The target was a bacterial pleckstrin homology domain-containing protein from Humibacillus sp. DSM 29435.

Target sequence: MDRVGDVLTDDEDLVAIVATFQRLIAVTSRRLLLLEKSGDYSVIRNNQISSIEVSDGRGQEKFLKIYFGGGLSRTISVPGKRQATAIVSAAAR

Starting nanobody, numbered sequentially along the chain: QVQLVESGGGLVQAEGSLRLSCLVSGDIPSIYIAGWYRQAPGKQREFVARITSRGSTYYADSVRGRFTISKDNSKKTLYLQMGSLQPEDTAVYYCRLVGNFPYWGQGTQVTVSS

All structures and changes in binding described here were predicted, not measured.

Round 1 tried I31→Y + R54→Q, and computed binding stayed about level. In the binder's CDR1, tyrosine kept isoleucine's contact with target L24 and also reached M1 and A19. In CDR2, glutamine lay against target M1, whereas arginine had lain against D2. The wider reach brought no net benefit, so the starting sequence remained the working design.

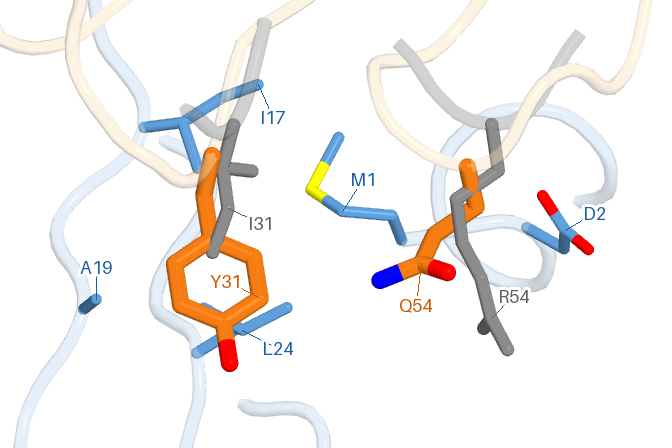
I31→Y + R54→Q near target M1, D2, I17, A19 and L24, with old side chains gray, new ones orange and target residues blue. These views use one predicted model apiece and draw its polar contacts as dashes; the text follows the consensus of the predictions, so the two can differ.

With I31→V + Y58→N in round 2, computed binding went up. Valine traded target L24 for M1 and A19. In CDR2, asparagine preserved tyrosine's hydrogen bond to target D6 and its contact with G5, while packing less against D6. A compact polar group may have been enough beside this helix, though either mutation could have supplied the gain. Both entered the working design.

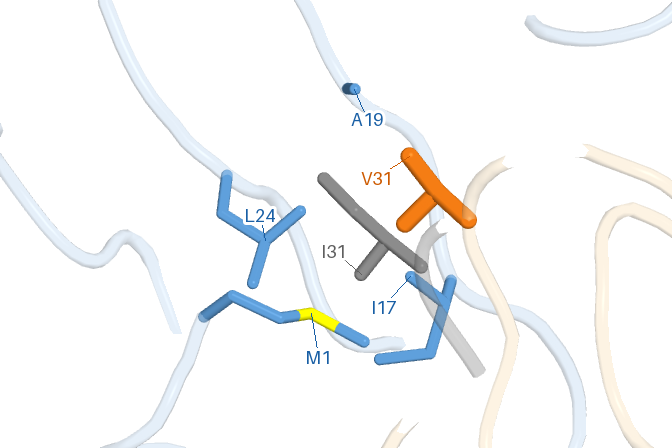
I31→V with target M1, I17, A19 and L24.

Computed binding fell sharply in round 3, with N58→F + G99→Q, and the nanobody could no longer be placed reliably on the target. Phenylalanine's side chain could not replace asparagine's hydrogen bond to target D6. In CDR3, G99 had formed a backbone-to-backbone hydrogen bond with target I17, a close approach that a side chain might disturb. Neither mutation was kept.

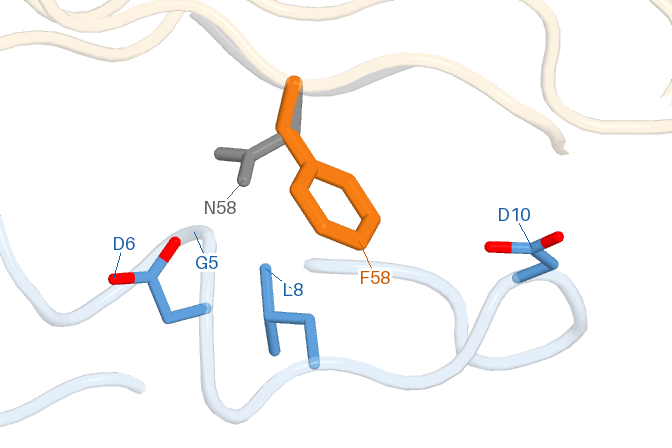
N58→F, overlaid on the earlier design's pose, with target G5, D6, L8 and D10.

Round 4 paired S56→G + G99→P, and computed binding went far down, leaving the pose uncertain. Glycine removed the CDR2 hydroxyl that had hydrogen-bonded to target D2. Proline has no amide hydrogen and restricts the backbone, so it probably suited the pairing with target I17 poorly. The pair was discarded.

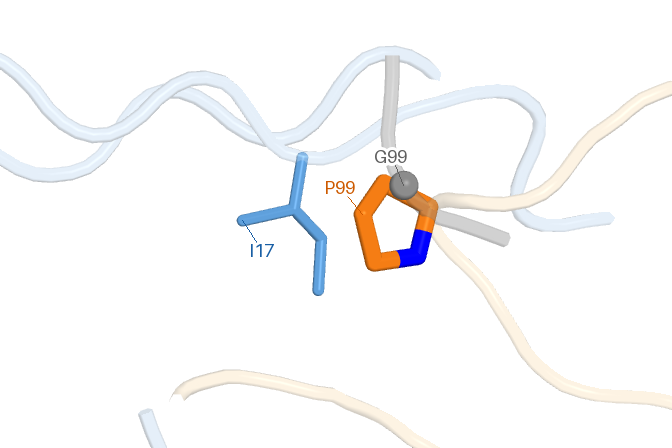
G99→P beside target I17.

V98→G + N100→D, in round 5, also sent computed binding steeply down, with no dependable model of the complex. The binder's V98 had rested on target L14, V15 and A16, and glycine offered no side chain to cover that nonpolar stretch. N100 had only grazed target A16, I17, R82 and A86. Aspartate might have been expected to attract R82, but any such benefit failed to rescue the pair.

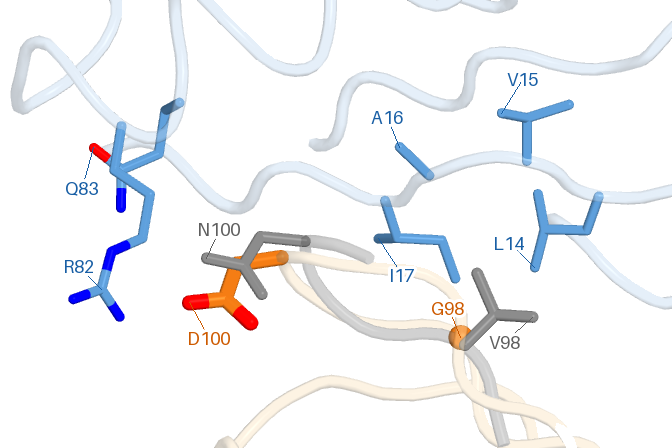
V98→G + N100→D with target L14, V15, A16, I17, R82 and Q83.

In round 6, N58→L + R96→H brought a large drop in computed binding and no settled pose. Leucine is close to asparagine in size but lacks the polar group that had bonded to target D6. In CDR3, the shorter histidine may have missed the target L14 backbone, to which R96 had hydrogen-bonded. The two effects could not be separated, and the working design stood.

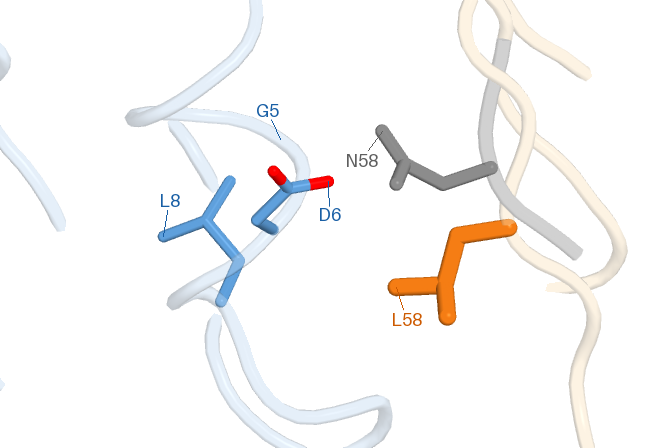
N58→L with target G5, D6 and L8.

Round 7 introduced R50→S + N58→Q, and computed binding went down heavily. No trustworthy pose emerged. In the working design, R50 of CDR2 hydrogen-bonded to the backbone of target G5 and lay along L8, a reach that serine could hardly match. Glutamine retained an amide at binder position 58, but its extra length may have shifted that group relative to target D6. Both were set aside.

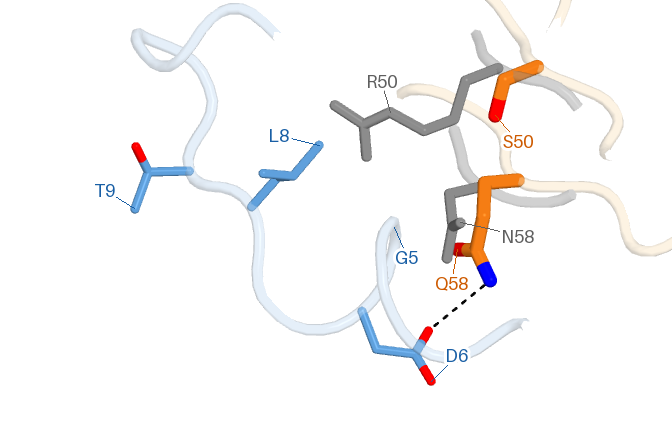
R50→S + N58→Q with target G5, D6, L8 and T9.

For S56→K + P102→M in round 8, computed binding went down, though less steeply, and the placement was again doubtful. Lysine replaced the serine bonded to target D2, and methionine replaced a CDR3 proline that brushed target L14 and V15. A positive charge seemed reasonable near target D2 and D6, so the contacts offered no clear explanation, although the proline may have helped shape its loop. The pair was dropped.

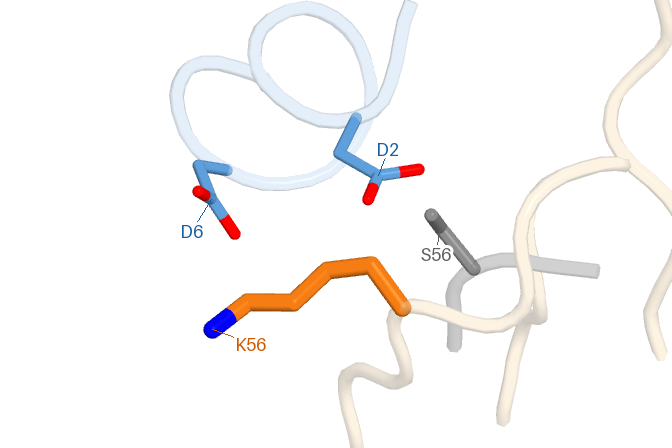
S56→K near target D2 and D6.

Computed binding hardly moved with I33→M + R54→V in round 9. In CDR1, methionine kept isoleucine's contacts with target V4 and L14, lost I17, and added M1 and L8. Valine only skimmed target M1 and D2, where R54 had been resting on M1. The nonpolar patch apparently accepted either hydrophobic side chain, and binder position 54 again seemed to matter little. The working design was unchanged.

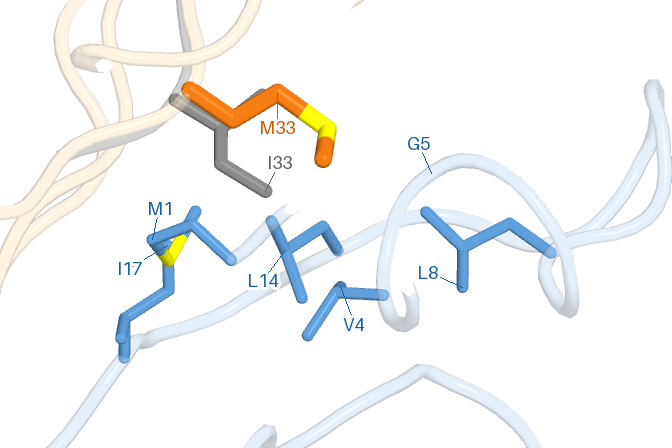
I33→M with target M1, V4, G5, L8, L14 and I17.

Round 10 combined S56→G + P102→Y, and computed binding plunged, with the complex too uncertain to interpret. The serine's hydrogen bond to target D2 was again sacrificed, and a bulky ring replaced the proline beside target L14 and V15. This echoed both round 4 and round 8, so either position could have been responsible. Neither change carried forward.

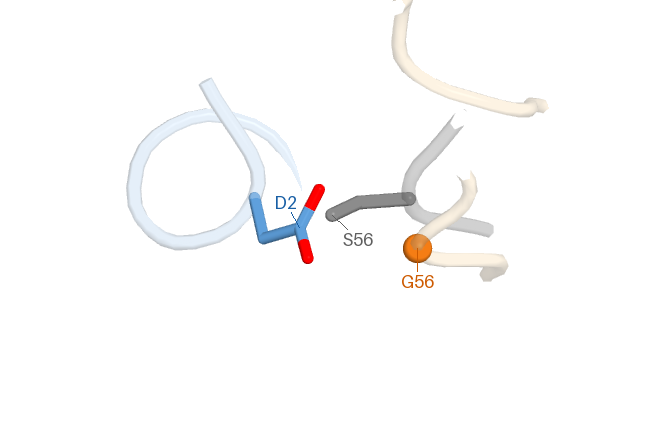
S56→G beside target D2.

R50→F + G99→Y lowered computed binding greatly in round 11, and no convincing pose was found. Phenylalanine might have covered target L8, but could not reproduce arginine's hydrogen bond to the G5 backbone. Tyrosine put a large ring where glycine had paired with the backbone of target I17. The working design kept R50 and G99.

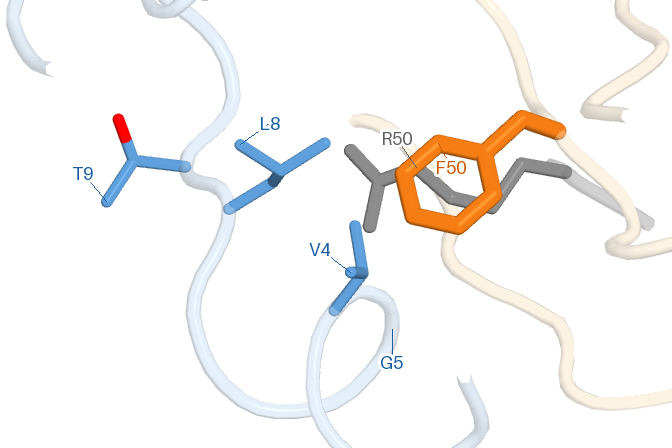
R50→F with target V4, G5, L8 and T9.

In round 12, S56→R + N100→L drove computed binding far up. Arginine gave up serine's hydrogen bond to target D2 but still lay against it, and it formed a salt bridge with D6. It also touched target R3, despite their like charges. Leucine settled against R82, Q83 and A86 on a target helix that asparagine had scarcely reached.

Both changes plausibly helped, one by pairing charges and the other by burying nonpolar surface, since even arginine and glutamine offer hydrocarbon stems to lean on. Their shares were unknown, and both joined the working design.

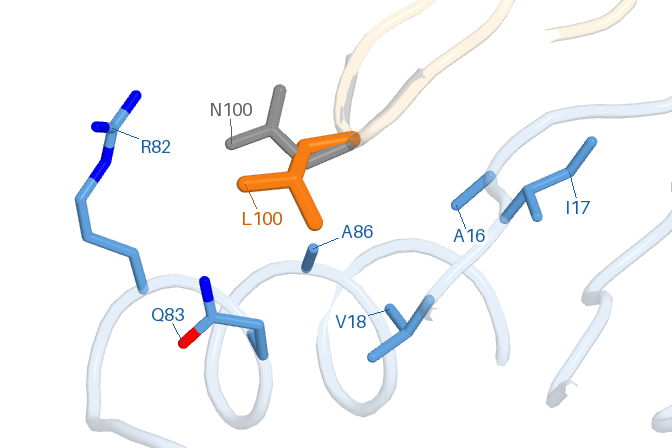
N100→L with target A16, I17, V18, R82, Q83 and A86.

Round 13 made the conservative swaps R50→K + L100→I, and computed binding dropped a long way, leaving no reliable pose. Lysine kept the charge but lacked arginine's reach and flat guanidinium group, which may have mattered for bonding to target G5. Isoleucine branches nearer the backbone than leucine and may have fitted target R82, Q83 and A86 less well. Both were rejected.

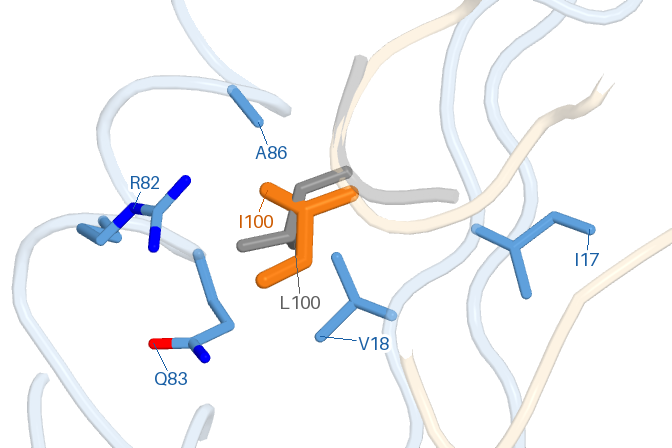
L100→I with target I17, V18, R82, Q83 and A86.

With G99→M + L100→S in round 14, computed binding went down markedly. Methionine retained the backbone hydrogen bond to target I17, showing that this bond did not strictly require glycine. Serine lost leucine's packing on the helix and only brushed target A16, I17 and A86. Elsewhere, binder V98 lost target V15 and binder R56 moved off target R3, while binder R96 gained a salt bridge with target D13. Weaker nonpolar packing around CDR3 was a likely cost, and the variant was not kept.

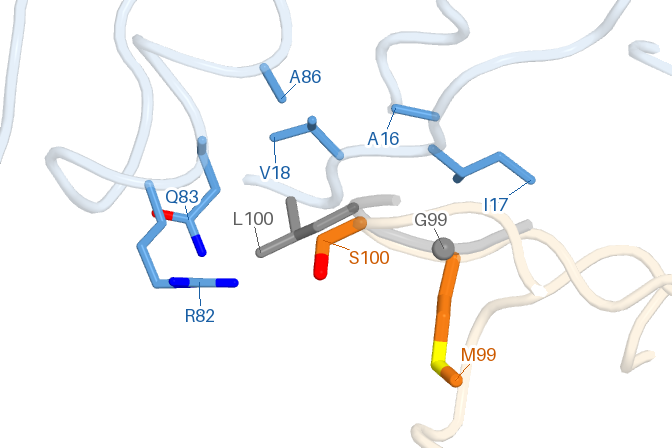
G99→M + L100→S with target A16, I17, V18, R82, Q83 and A86.

Round 15 restored two starting residues with R56→S + N58→Y, and computed binding fell substantially. Serine regained its hydrogen bond to target D2, but the salt bridge with D6 disappeared. Tyrosine lay on target G5 and D6 and bonded to the D2 backbone instead of D6. Binder R50 also lost its bond to target G5. Because L100 was still present, the drop showed that the R56 and N58 pair mattered in its own right, probably through D6. That pair stayed.

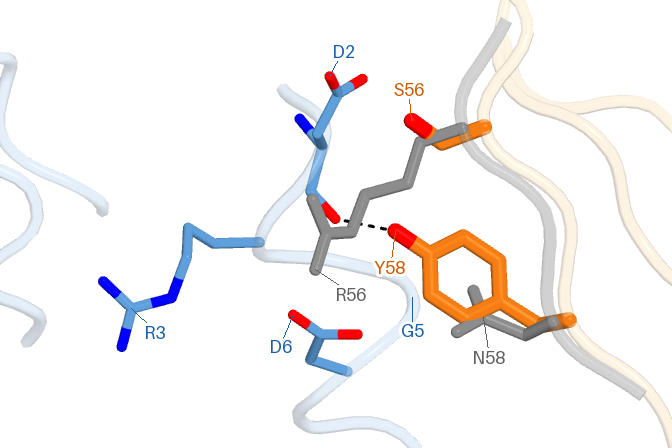
R56→S + N58→Y with target D2, R3, G5 and D6.

S53→I + R96→Y left computed binding roughly where it was in round 16. Neither residue at CDR2 position 53 made lasting contact with the target. Tyrosine at 96 lost arginine's hydrogen bond to the target L14 backbone and made no stable contact of its own, but binder Y37 gained a hydrogen bond to target D13, perhaps compensating. R96 thus seemed replaceable, which cast some suspicion on N58→L in round 6. The working design stayed as it was.

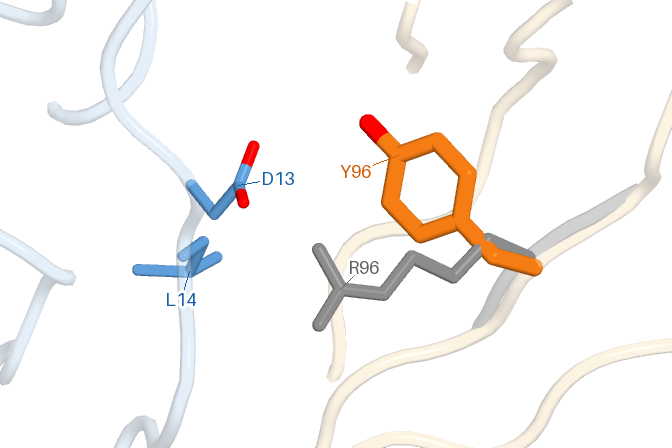
R96→Y near target D13 and L14.

In round 17, T52→N + F101→S raised computed binding. In CDR2, asparagine stayed against target D2 and hydrogen-bonded to its backbone, whereas threonine had bonded to the side chain. In CDR3, serine only grazed target V15, as phenylalanine had. Binder P102 now rested more fully on V15, and binder R56 lost contact with target D2. These modest shifts did not clearly explain the gain or assign it to one mutation. Both were adopted.

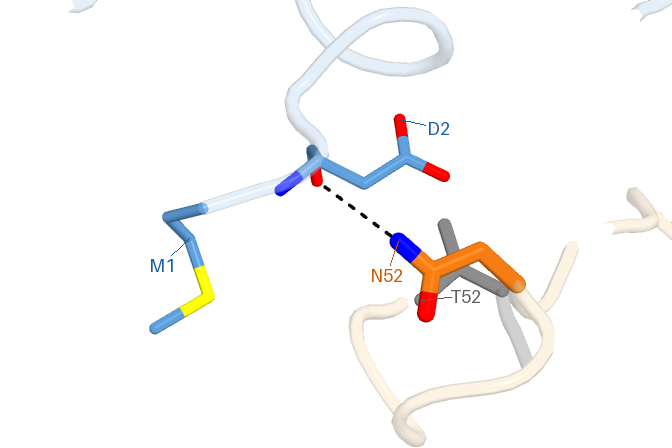
T52→N with target M1 and D2.

Round 18 tested R56→E + N58→Y, and computed binding went down sharply. Glutamate lost the salt bridge with target D6 and the packing on R3 and D6, and it placed a negative charge near target D2. Tyrosine made only glancing contact with target G5 and no hydrogen bond to D6. As in round 15, releasing D6 accompanied a large loss, here probably worsened by repulsion. The pair was not retained.

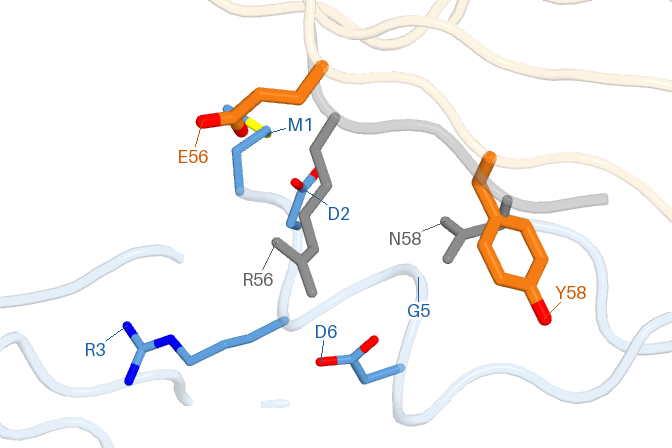
R56→E + N58→Y with target M1, D2, R3, G5 and D6.

The best design overall was the working design from round 17, carrying I31→V + T52→N + S56→R + Y58→N + N100→L + F101→S. Its computed binding was far above that of the start, and its interface was modelled with confidence.

Final sequence: QVQLVESGGGLVQAEGSLRLSCLVSGDIPSVYIAGWYRQAPGKQREFVARINSRGRTNYADSVRGRFTISKDNSKKTLYLQMGSLQPEDTAVYYCRLVGLSPYWGQGTQVTVSS

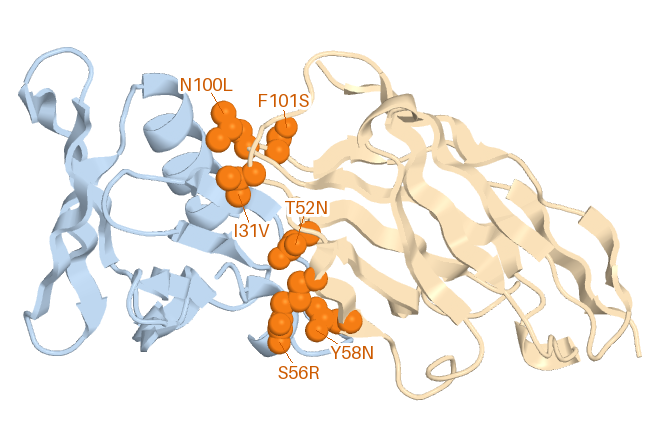
The final complex, with the target pale blue, the binder pale orange and side chains that differ from the start as orange spheres.

Against this target, the predictions favored a polar CDR2 facing the acidic N-terminal region. Binder R56 and N58 held target D6 through a salt bridge and a hydrogen bond, while R50 and N52 bonded to the backbones of target G5 and D2. Framework residues completed this side, with R45 pairing with target D13 and F47 resting on D10.

Elsewhere, the predictions favored nonpolar side chains of modest size. Binder V31 lay on target I17 and A19, and I33 on V4, L14 and I17. In CDR3, V98 covered target L14, V15 and A16, G99 paired with the I17 backbone, P102 rested on V15, and L100 reached the helix at R82, Q83 and A86. Binder positions 53 and 54 appeared tolerant, and 96 accepted tyrosine.

The predictions argued against giving up the bonds to target D6, placing a negative charge at binder position 56, or shrinking V98 or L100. Every variant that replaced R50, G99 or P102 also lost computed binding. Because mutations always came in pairs, these warnings applied most firmly to the combinations tried.